# Fitting a minibinder around a histidine in a CsbD-like protein

A histidine sits in the middle of this binding site, on a helix it shares with a tyrosine, several lysines and a run of hydrophobic side chains. It belongs to the target, a CsbD-like domain-containing protein from the Parcubacteria group.

Target sequence: MVKEVNLDDIQKELREGFGKVGEKFGMVDEKLGKIDTTTGSIHSDLVKHDKKFEGLTESLNKKPDSDEFPQLLDKIFEYTALKIKHDHMKKVIHEKLGVEI

The starting binder, a two-helix minibinder of 64 residues: MSKVEILMKLVSAYQILLDKQEELVEMIESGDLDEETKEEIIEKIKKISYALDKIEEIIEEVMQ

Modelled complex:
Amino acid sequence: MVKEVNLDDIQKELREGFGKVGEKFGMVDEKLGKIDTTTGSIHSDLVKHDKKFEGLTESLNKKPDSDEFPQLLDKIFEYTALKIKHDHMKKVIHEKLGVEI
Amino acid sequence: MSKVEILMKLVSAYQILLDKQEELVEMIESGDLDEETKEEIIEKIKKISYALDKIEEIIEEVMQ
Repeated sequence: MVKEVNLDDIQKELREGFGKVGEKFGMVDEKLGKIDTTTGSIHSDLVKHDKKFEGLTESLNKKPDSDEFPQLLDKIFEYTALKIKHDHMKKVIHEKLGVEI
Repeated sequence: MSKVEILMKLVSAYQILLDKQEELVEMIESGDLDEETKEEIIEKIKKISYALDKIEEIIEEVMQ
């Protein structure tokens, strides 16, 4: 005789599924908090150095640092690929979830 | 921090959030979740999208 599905087994599966969703949300919330703090700190640093950065940008635009330039290009390339992916994801979210982003 | 270090941190955060957003969308698309749980996930997707947009603004500011 096949074992009957009982309410305790169903509740356990739902709790585990909800627990996994809760774990993913907790990780996102923690990282969003760190990103907000880090983003604010980075922006403040850029504002403080705006005057110095204008002077350095003038020098760098004329003569890029040979060691930093390849690393900058790698990161710009990586970001560009990720942004394309995000733009596609925005379309998916809008079309499938009805959420305007 | 140097420009490279700033970009490394921002791009890393962007990738982590985007990967998580993809996971959340896939969870909704699976169809295994009740409506209350789907609504909670949608709110997280919105929060992640807001953070991604803010990180984009900063990355593009740094690249200028």

All structures and outcomes here were computed, and none was measured in an experiment. Each design added mutations to the best binder so far, called the working design.

## The edges of the site

The first design was Ser2Lys + Lys20Leu + Lys44Leu. Binder Ser2 had grazed target Glu68, Lys20 had rested on target Val28, and Lys44 had met target Phe25 and formed a salt bridge with Asp29. Carrying these mutations, the binder was probably no different in affinity from the working design, which stayed. In a shifted pose, Lys2 lay against target Glu68, Leu20 against Phe18 and Ile35, and Leu44 against Leu14, Gly17 and Phe18. New hydrophobic contact may have offset the lost salt bridge.

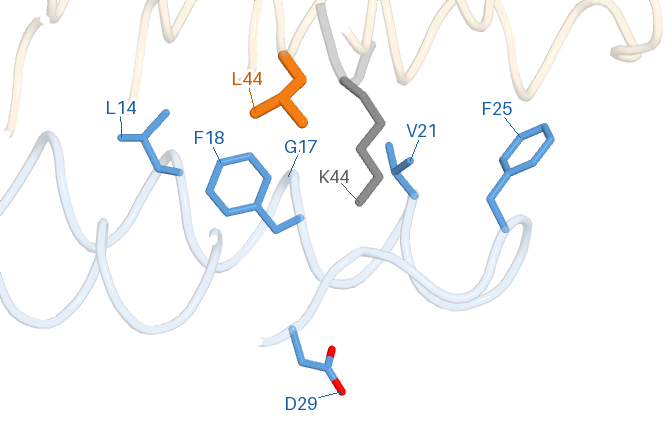
Lys44Leu, with the old side chain in gray, the new one in orange, and target residues including Leu14, Phe18, Phe25 and Asp29 in blue. Only one of the repeated predictions is pictured each time, with dashes for its possible hydrogen bonds; the discussion ignores those that don't recur across predictions.

Lys3Ser + Glu22Asp changed a lysine that touched target Leu72 and a glutamate that paired with target Lys85 and touched Met89. Predicted affinity came out behind the working design's. Ser3 met target Leu60, while Asp22 kept Met89 but lost the salt bridge. Either shortened side chain could have been responsible.

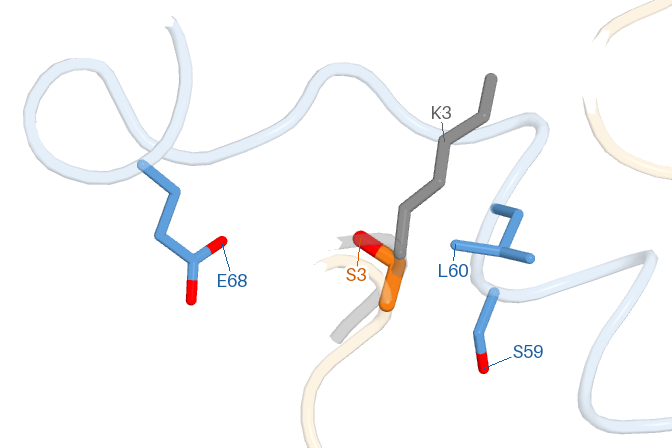
Lys3Ser near target Ser59, Leu60 and Glu68, with the old binder laid onto the new pose.

Lys3Pro + Val4Ala + Glu22Asp altered the same positions along with Val4, which sat against target Glu68, Gln71 and Leu72. As a result, computed affinity was lost. Pro3 met target Leu56 and Leu60, Ala4 gave up target Gln71, and Asp22 again lacked the salt bridge. Both designs replaced Lys3 and Glu22, so the cause remained unresolved.

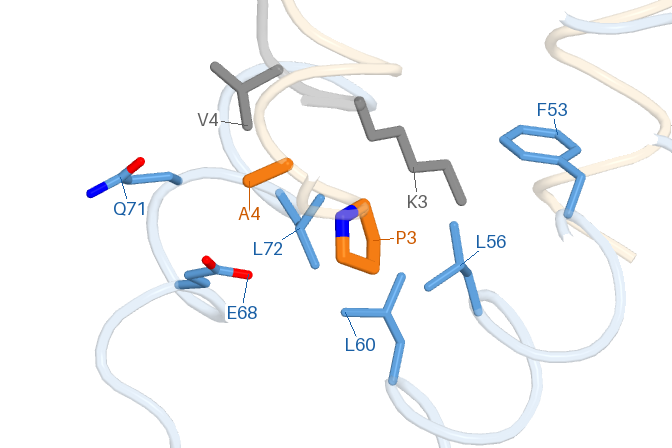
Val4Ala and Lys3Pro near target Leu56, Leu60, Glu68, Gln71 and Leu72.

Glu29Asp shortened the binder's salt-bridge partner for target Lys96. Binding was predicted to be unchanged, and Glu29 stayed. The aspartate still made the bridge, suggesting that either acid could reach this flexible lysine.

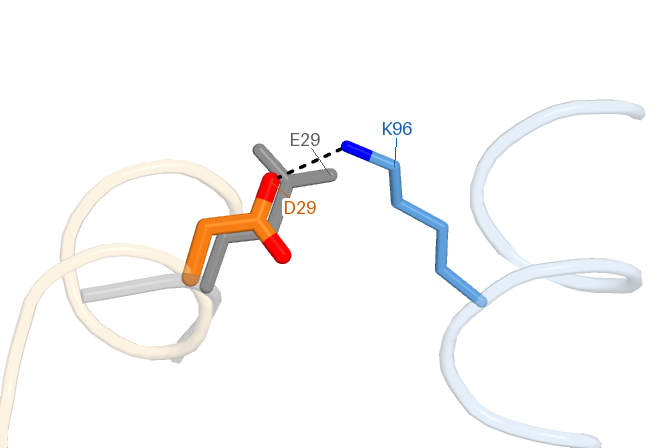
Glu29Asp beside target Lys96, with the old binder laid onto the new pose.

## Along both binder helices

Tyr14Trp + Leu18Val + Ile55Tyr reached into the center. Binder Tyr14 had contacted target Tyr79, Leu82, Lys83 and His86, hydrogen bonding to the histidine. Leu18 had touched target Leu82, Lys85 and His86, and Ile55 had brushed target Thr39. The expected effect on affinity was severely detrimental. The variant could not be placed reliably, so crowding by the larger rings is only a guess.

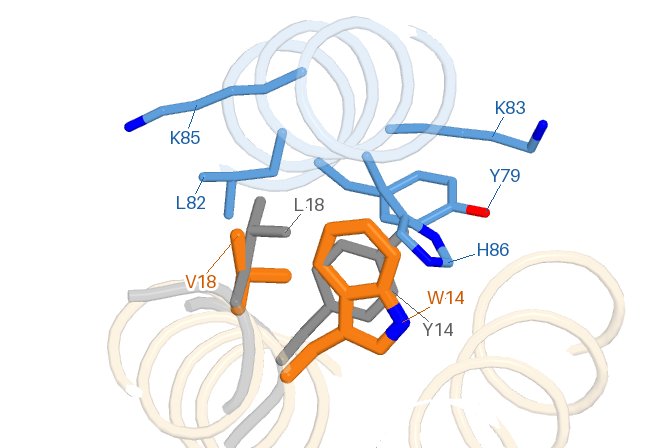
Tyr14Trp and Leu18Val near target Tyr79, Leu82 and His86, with the variant laid onto the earlier pose.

In Lys20Trp + Gln21His + Leu52Tyr, the original lysine had touched target Val28, the glutamine Met89 and Ile93, and the leucine His86. The combination appeared detrimental to predicted binding. The added rings may have been too bulky, but no dependable pose emerged to show it.

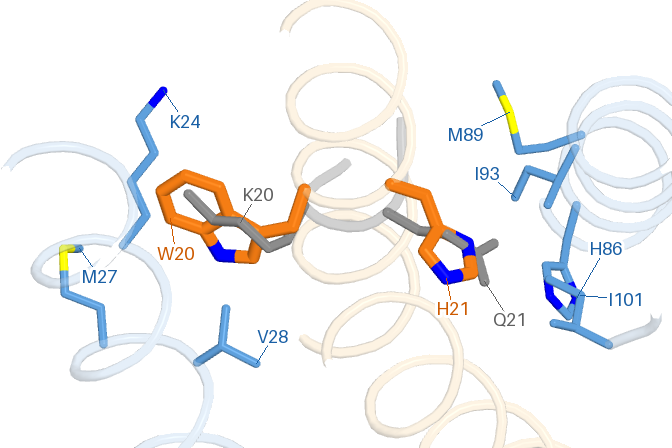
Lys20Trp and Gln21His near target Val28, His86, Met89 and Ile93.

Lys44Pro replaced the lysine that met target Phe25 and Asp29. With proline there, the binder was predicted to be about as strong as the working design, which was kept. Pro44 retained the Phe25 contact without the salt bridge, and in the shifted pose binder Ser49 hydrogen bonded to target His86, perhaps compensating.

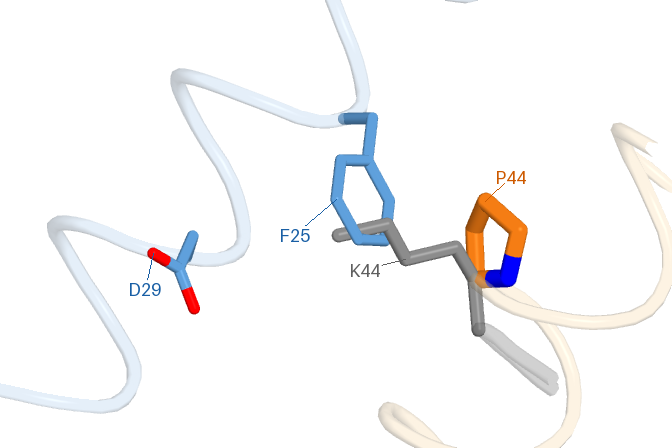
Lys44Pro beside target Phe25 and Asp29.

Lys3Ser + Met8Tyr + Val11Tyr changed residues lying against target Leu72, Lys75 and Glu78, respectively. Modelled affinity fell behind the working design's. The pose was too uncertain for contacts to explain why.

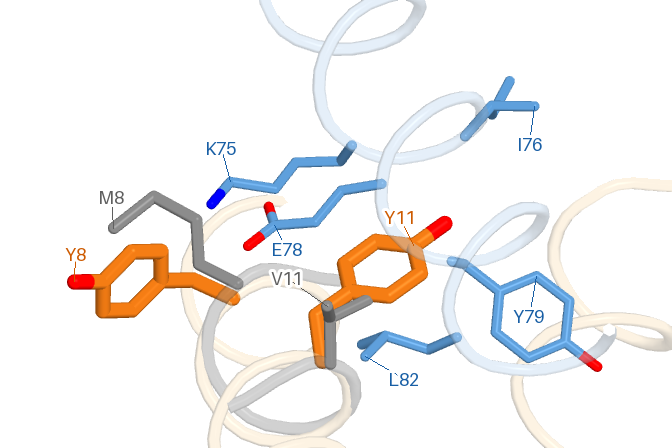
Val11Tyr and Met8Tyr near target Lys75, Glu78 and Tyr79, with the variant laid onto the earlier pose.

Ile55Leu + Ile59Leu + Val62Ile exchanged similar side chains. Binder Ile55 had skimmed target Thr39, Ile59 had leaned on target Tyr79, and Val62 had lacked a consistent partner. Predicted affinity was neither gained nor lost, and the mutations were dropped. Leu55 reached target Leu46, Leu59 kept Tyr79, and Ile62 found Leu60, so this stretch seemed to accept several aliphatic shapes.

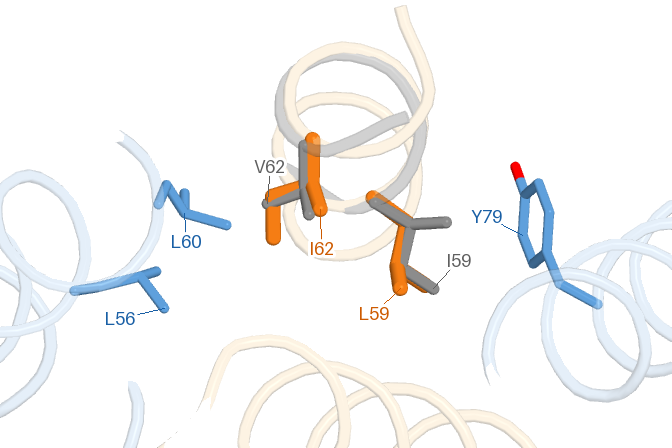
Val62Ile and Ile59Leu near target Leu56, Leu60 and Tyr79, with the old binder laid onto the new pose.

## The middle of the first helix

Val11Asn + Glu23Lys changed the valine on target Glu78 and a glutamate with no regular target contact. Binding was predicted to improve, and this became the working design. Asn11 hydrogen bonded to target Glu78 and the backbone of Lys75 while nestling against Tyr79 and Leu82. Lys23 found no partner, making the small polar asparagine the likelier cause. Elsewhere, binder Ser49 gained a hydrogen bond to target His86, Tyr14 left target Tyr79, and Glu22 lost its bridge to target Lys85, which was apparently dispensable here.

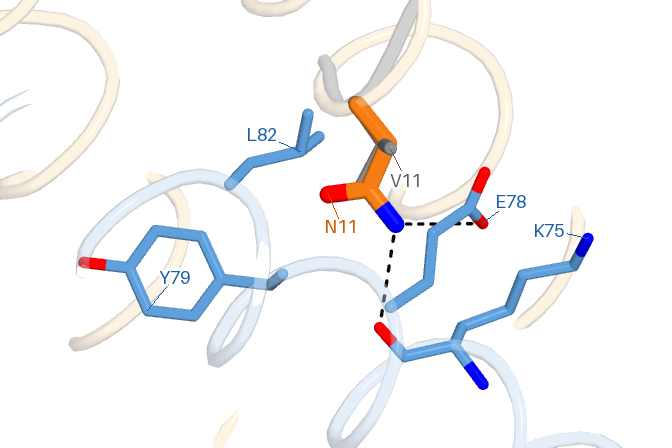
Val11Asn among target Lys75, Glu78, Tyr79 and Leu82, with the old binder laid onto the new pose.

Tyr14His replaced the ring that still touched target Leu82 and Lys83 and hydrogen bonded to His86. It appeared beneficial to computed binding and was carried forward. His14 kept only the contact with target Leu82, so the contacts did not explain the gain. A smaller ring may simply have fitted more comfortably.

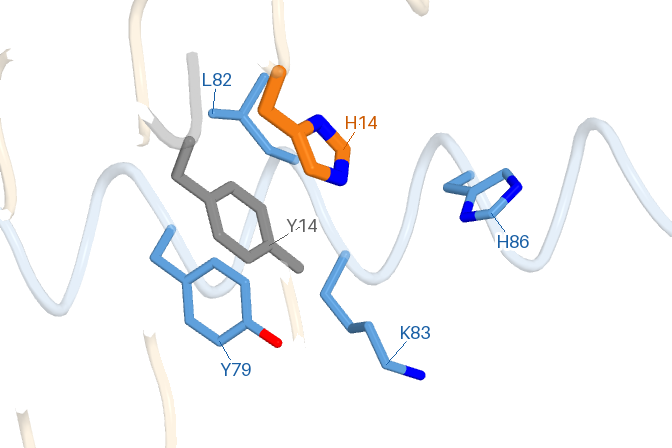
Tyr14His among target Tyr79, Leu82, Lys83 and His86.

Lys23Glu restored the original residue at a position without a lasting target contact. No effect on affinity was predicted, and Lys23 stayed. The pose shifted, but Glu23 remained unengaged, supporting Asn11 as the source of the earlier pair's gain.

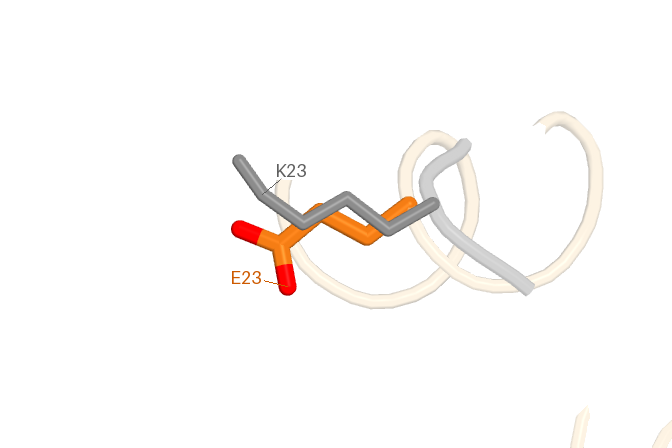
Lys23Glu, with no target residue close enough to be drawn.

Gln21Met changed the glutamine against target Met89 and Ile93. Carrying methionine, the binder was expected to be no stronger or weaker, so Gln21 remained. Met21 touched target His86 and Met89, while binder Ile45, Lys46 and Ser49 lost their contacts with target Ile93, Val99 and Ile101. Any local benefit may have been cancelled on the second helix.

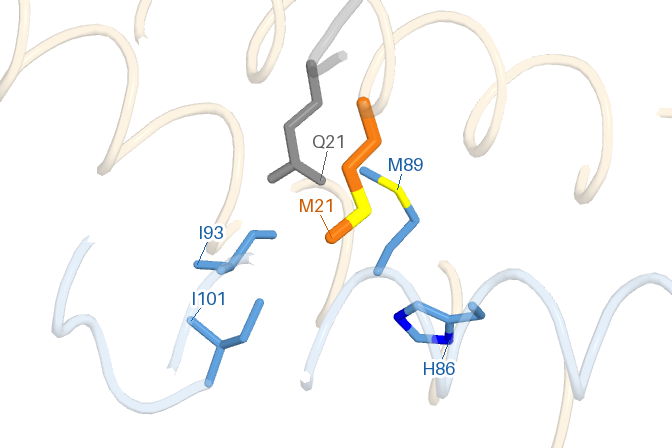
Gln21Met near target His86, Met89, Ile93 and Ile101.

## The loop and the second helix

Leu33Lys + Glu56Gly + Glu60Asp altered a loop leucine on target Val21 and two glutamates against target Tyr79. Glu56 had also touched target Lys83 and hydrogen bonded to His86, while Glu60 had hydrogen bonded to Tyr79. Predicted affinity came out far behind the working design's. The pose moved, Lys33 had no stable partner, and Gly56 and Asp60 only grazed the tyrosine. Lost hydrogen bonds are a plausible cause, and glycine may also have loosened the helix.

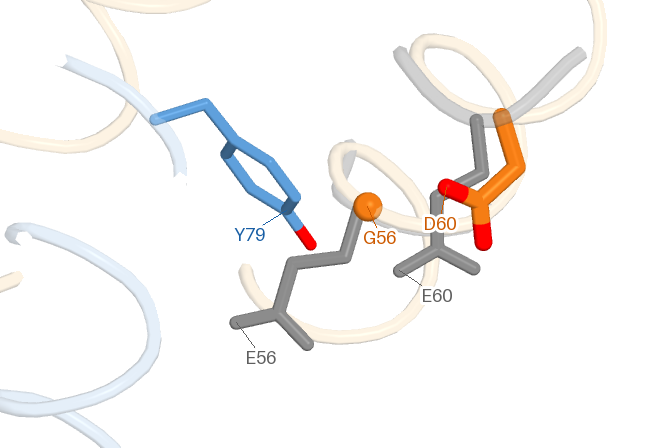
Glu56Gly and Glu60Asp beside target Tyr79, with the old binder laid onto the new pose.

Before Lys44Pro + Ile45Asp + Ile48Leu, the lysine had contacted target Phe25, Asp29 and Leu32, Ile45 had met target Ile93, and Ile48 had met Leu32. The mutations cost predicted affinity. Pro44 made only glancing contact, Leu48 kept its partner, and Asp45 put a charge against target Ile93. Binder Glu29 also lost its bridge to target Lys96. Since proline alone had been tolerated earlier, the acid on a hydrophobic patch was the main suspect.

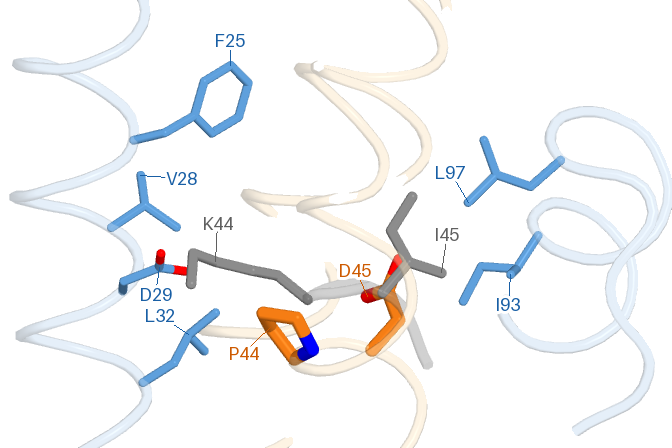
Lys44Pro and Ile45Asp near target Phe25, Asp29, Leu32 and Ile93.

In Ile6Lys + Ile28Val + Ser49Asp, binder Ile6 had lacked a steady partner, Ile28 had touched target Leu97, and Ser49 had touched target Ile101 and hydrogen bonded to His86. Computed binding improved, and all three mutations joined the working design. In a shifted pose, Lys6 brushed target Leu46 and Val28 kept Leu97. Asp49 preserved the serine's contacts and added a salt bridge to target Lys90. That charge pair was the likeliest contributor, though it was never tested alone.

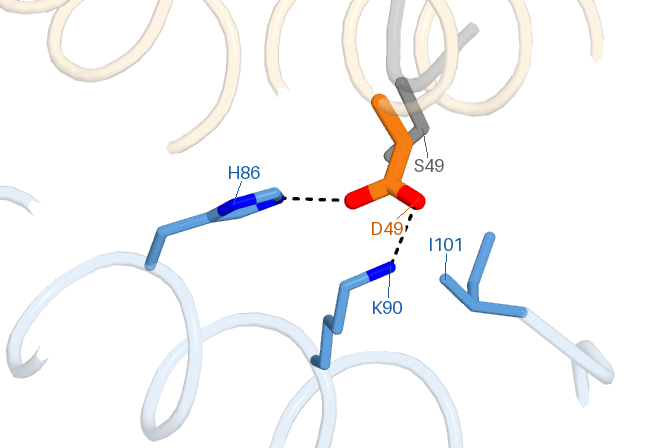
Ser49Asp among target His86, Lys90 and Ile101.

Asp32Leu + Ile58Leu changed an unengaged loop aspartate and an isoleucine on target His43. The pair appeared inconsequential for predicted binding and was not kept. As the pose moved, Leu32 skimmed target Phe18 and Leu58 met target Thr39 as well as His43, additions perhaps too small to matter.

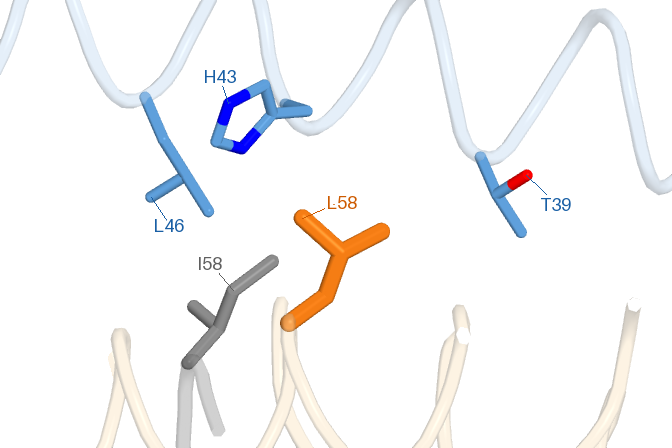
Ile58Leu near target Thr39, His43 and Leu46.

## The whole interface

The best design carried Ile6Lys + Val11Asn + Tyr14His + Glu23Lys + Ile28Val + Ser49Asp. It was predicted to bind far better than the starting binder, with a confidently modelled interface.

Final sequence: MSKVEKLMKLNSAHQILLDKQEKLVEMVESGDLDEETKEEIIEKIKKIDYALDKIEEIIEEVMQ

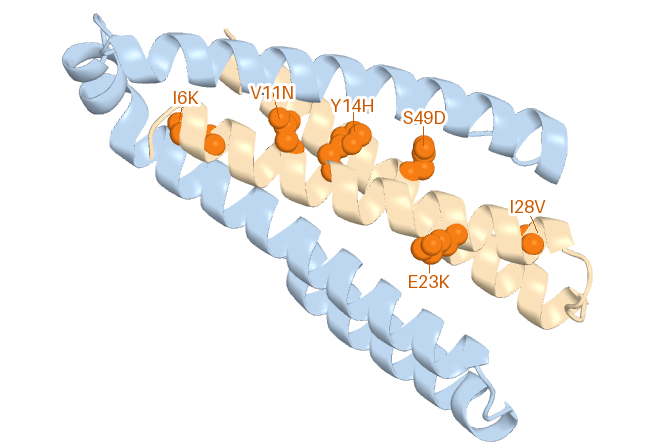
The final complex, with the target in pale blue, the binder in pale orange and side chains that differ from the start as orange spheres.

The predictions favor compact polar side chains at the center of this site. On the binder's first helix, that means asparagine at 11, bonding to target Glu78 and the Lys75 backbone, and histidine at 14, against target Leu82. On the second helix, they favor a row of acids: Asp49 and Asp53 paired with target Lys90, Asp49 and Glu56 bonded to target His86, and Glu60 bonded to target Tyr79. Beside this polar network, hydrophobic binder residues at 25, 28, 42 and 45 cover target Met89, Ile93, Leu97 and Val99, and either acid at 29 serves target Lys96.

The warnings are less certain, because each came from combined mutations. The predictions argue against adding bulky rings along the interface, shortening Glu56 and Glu60, placing a charge at 45, or replacing Lys3 while shortening Glu22. Extra hydrophobic contact at the edges of the site brought no predicted gain.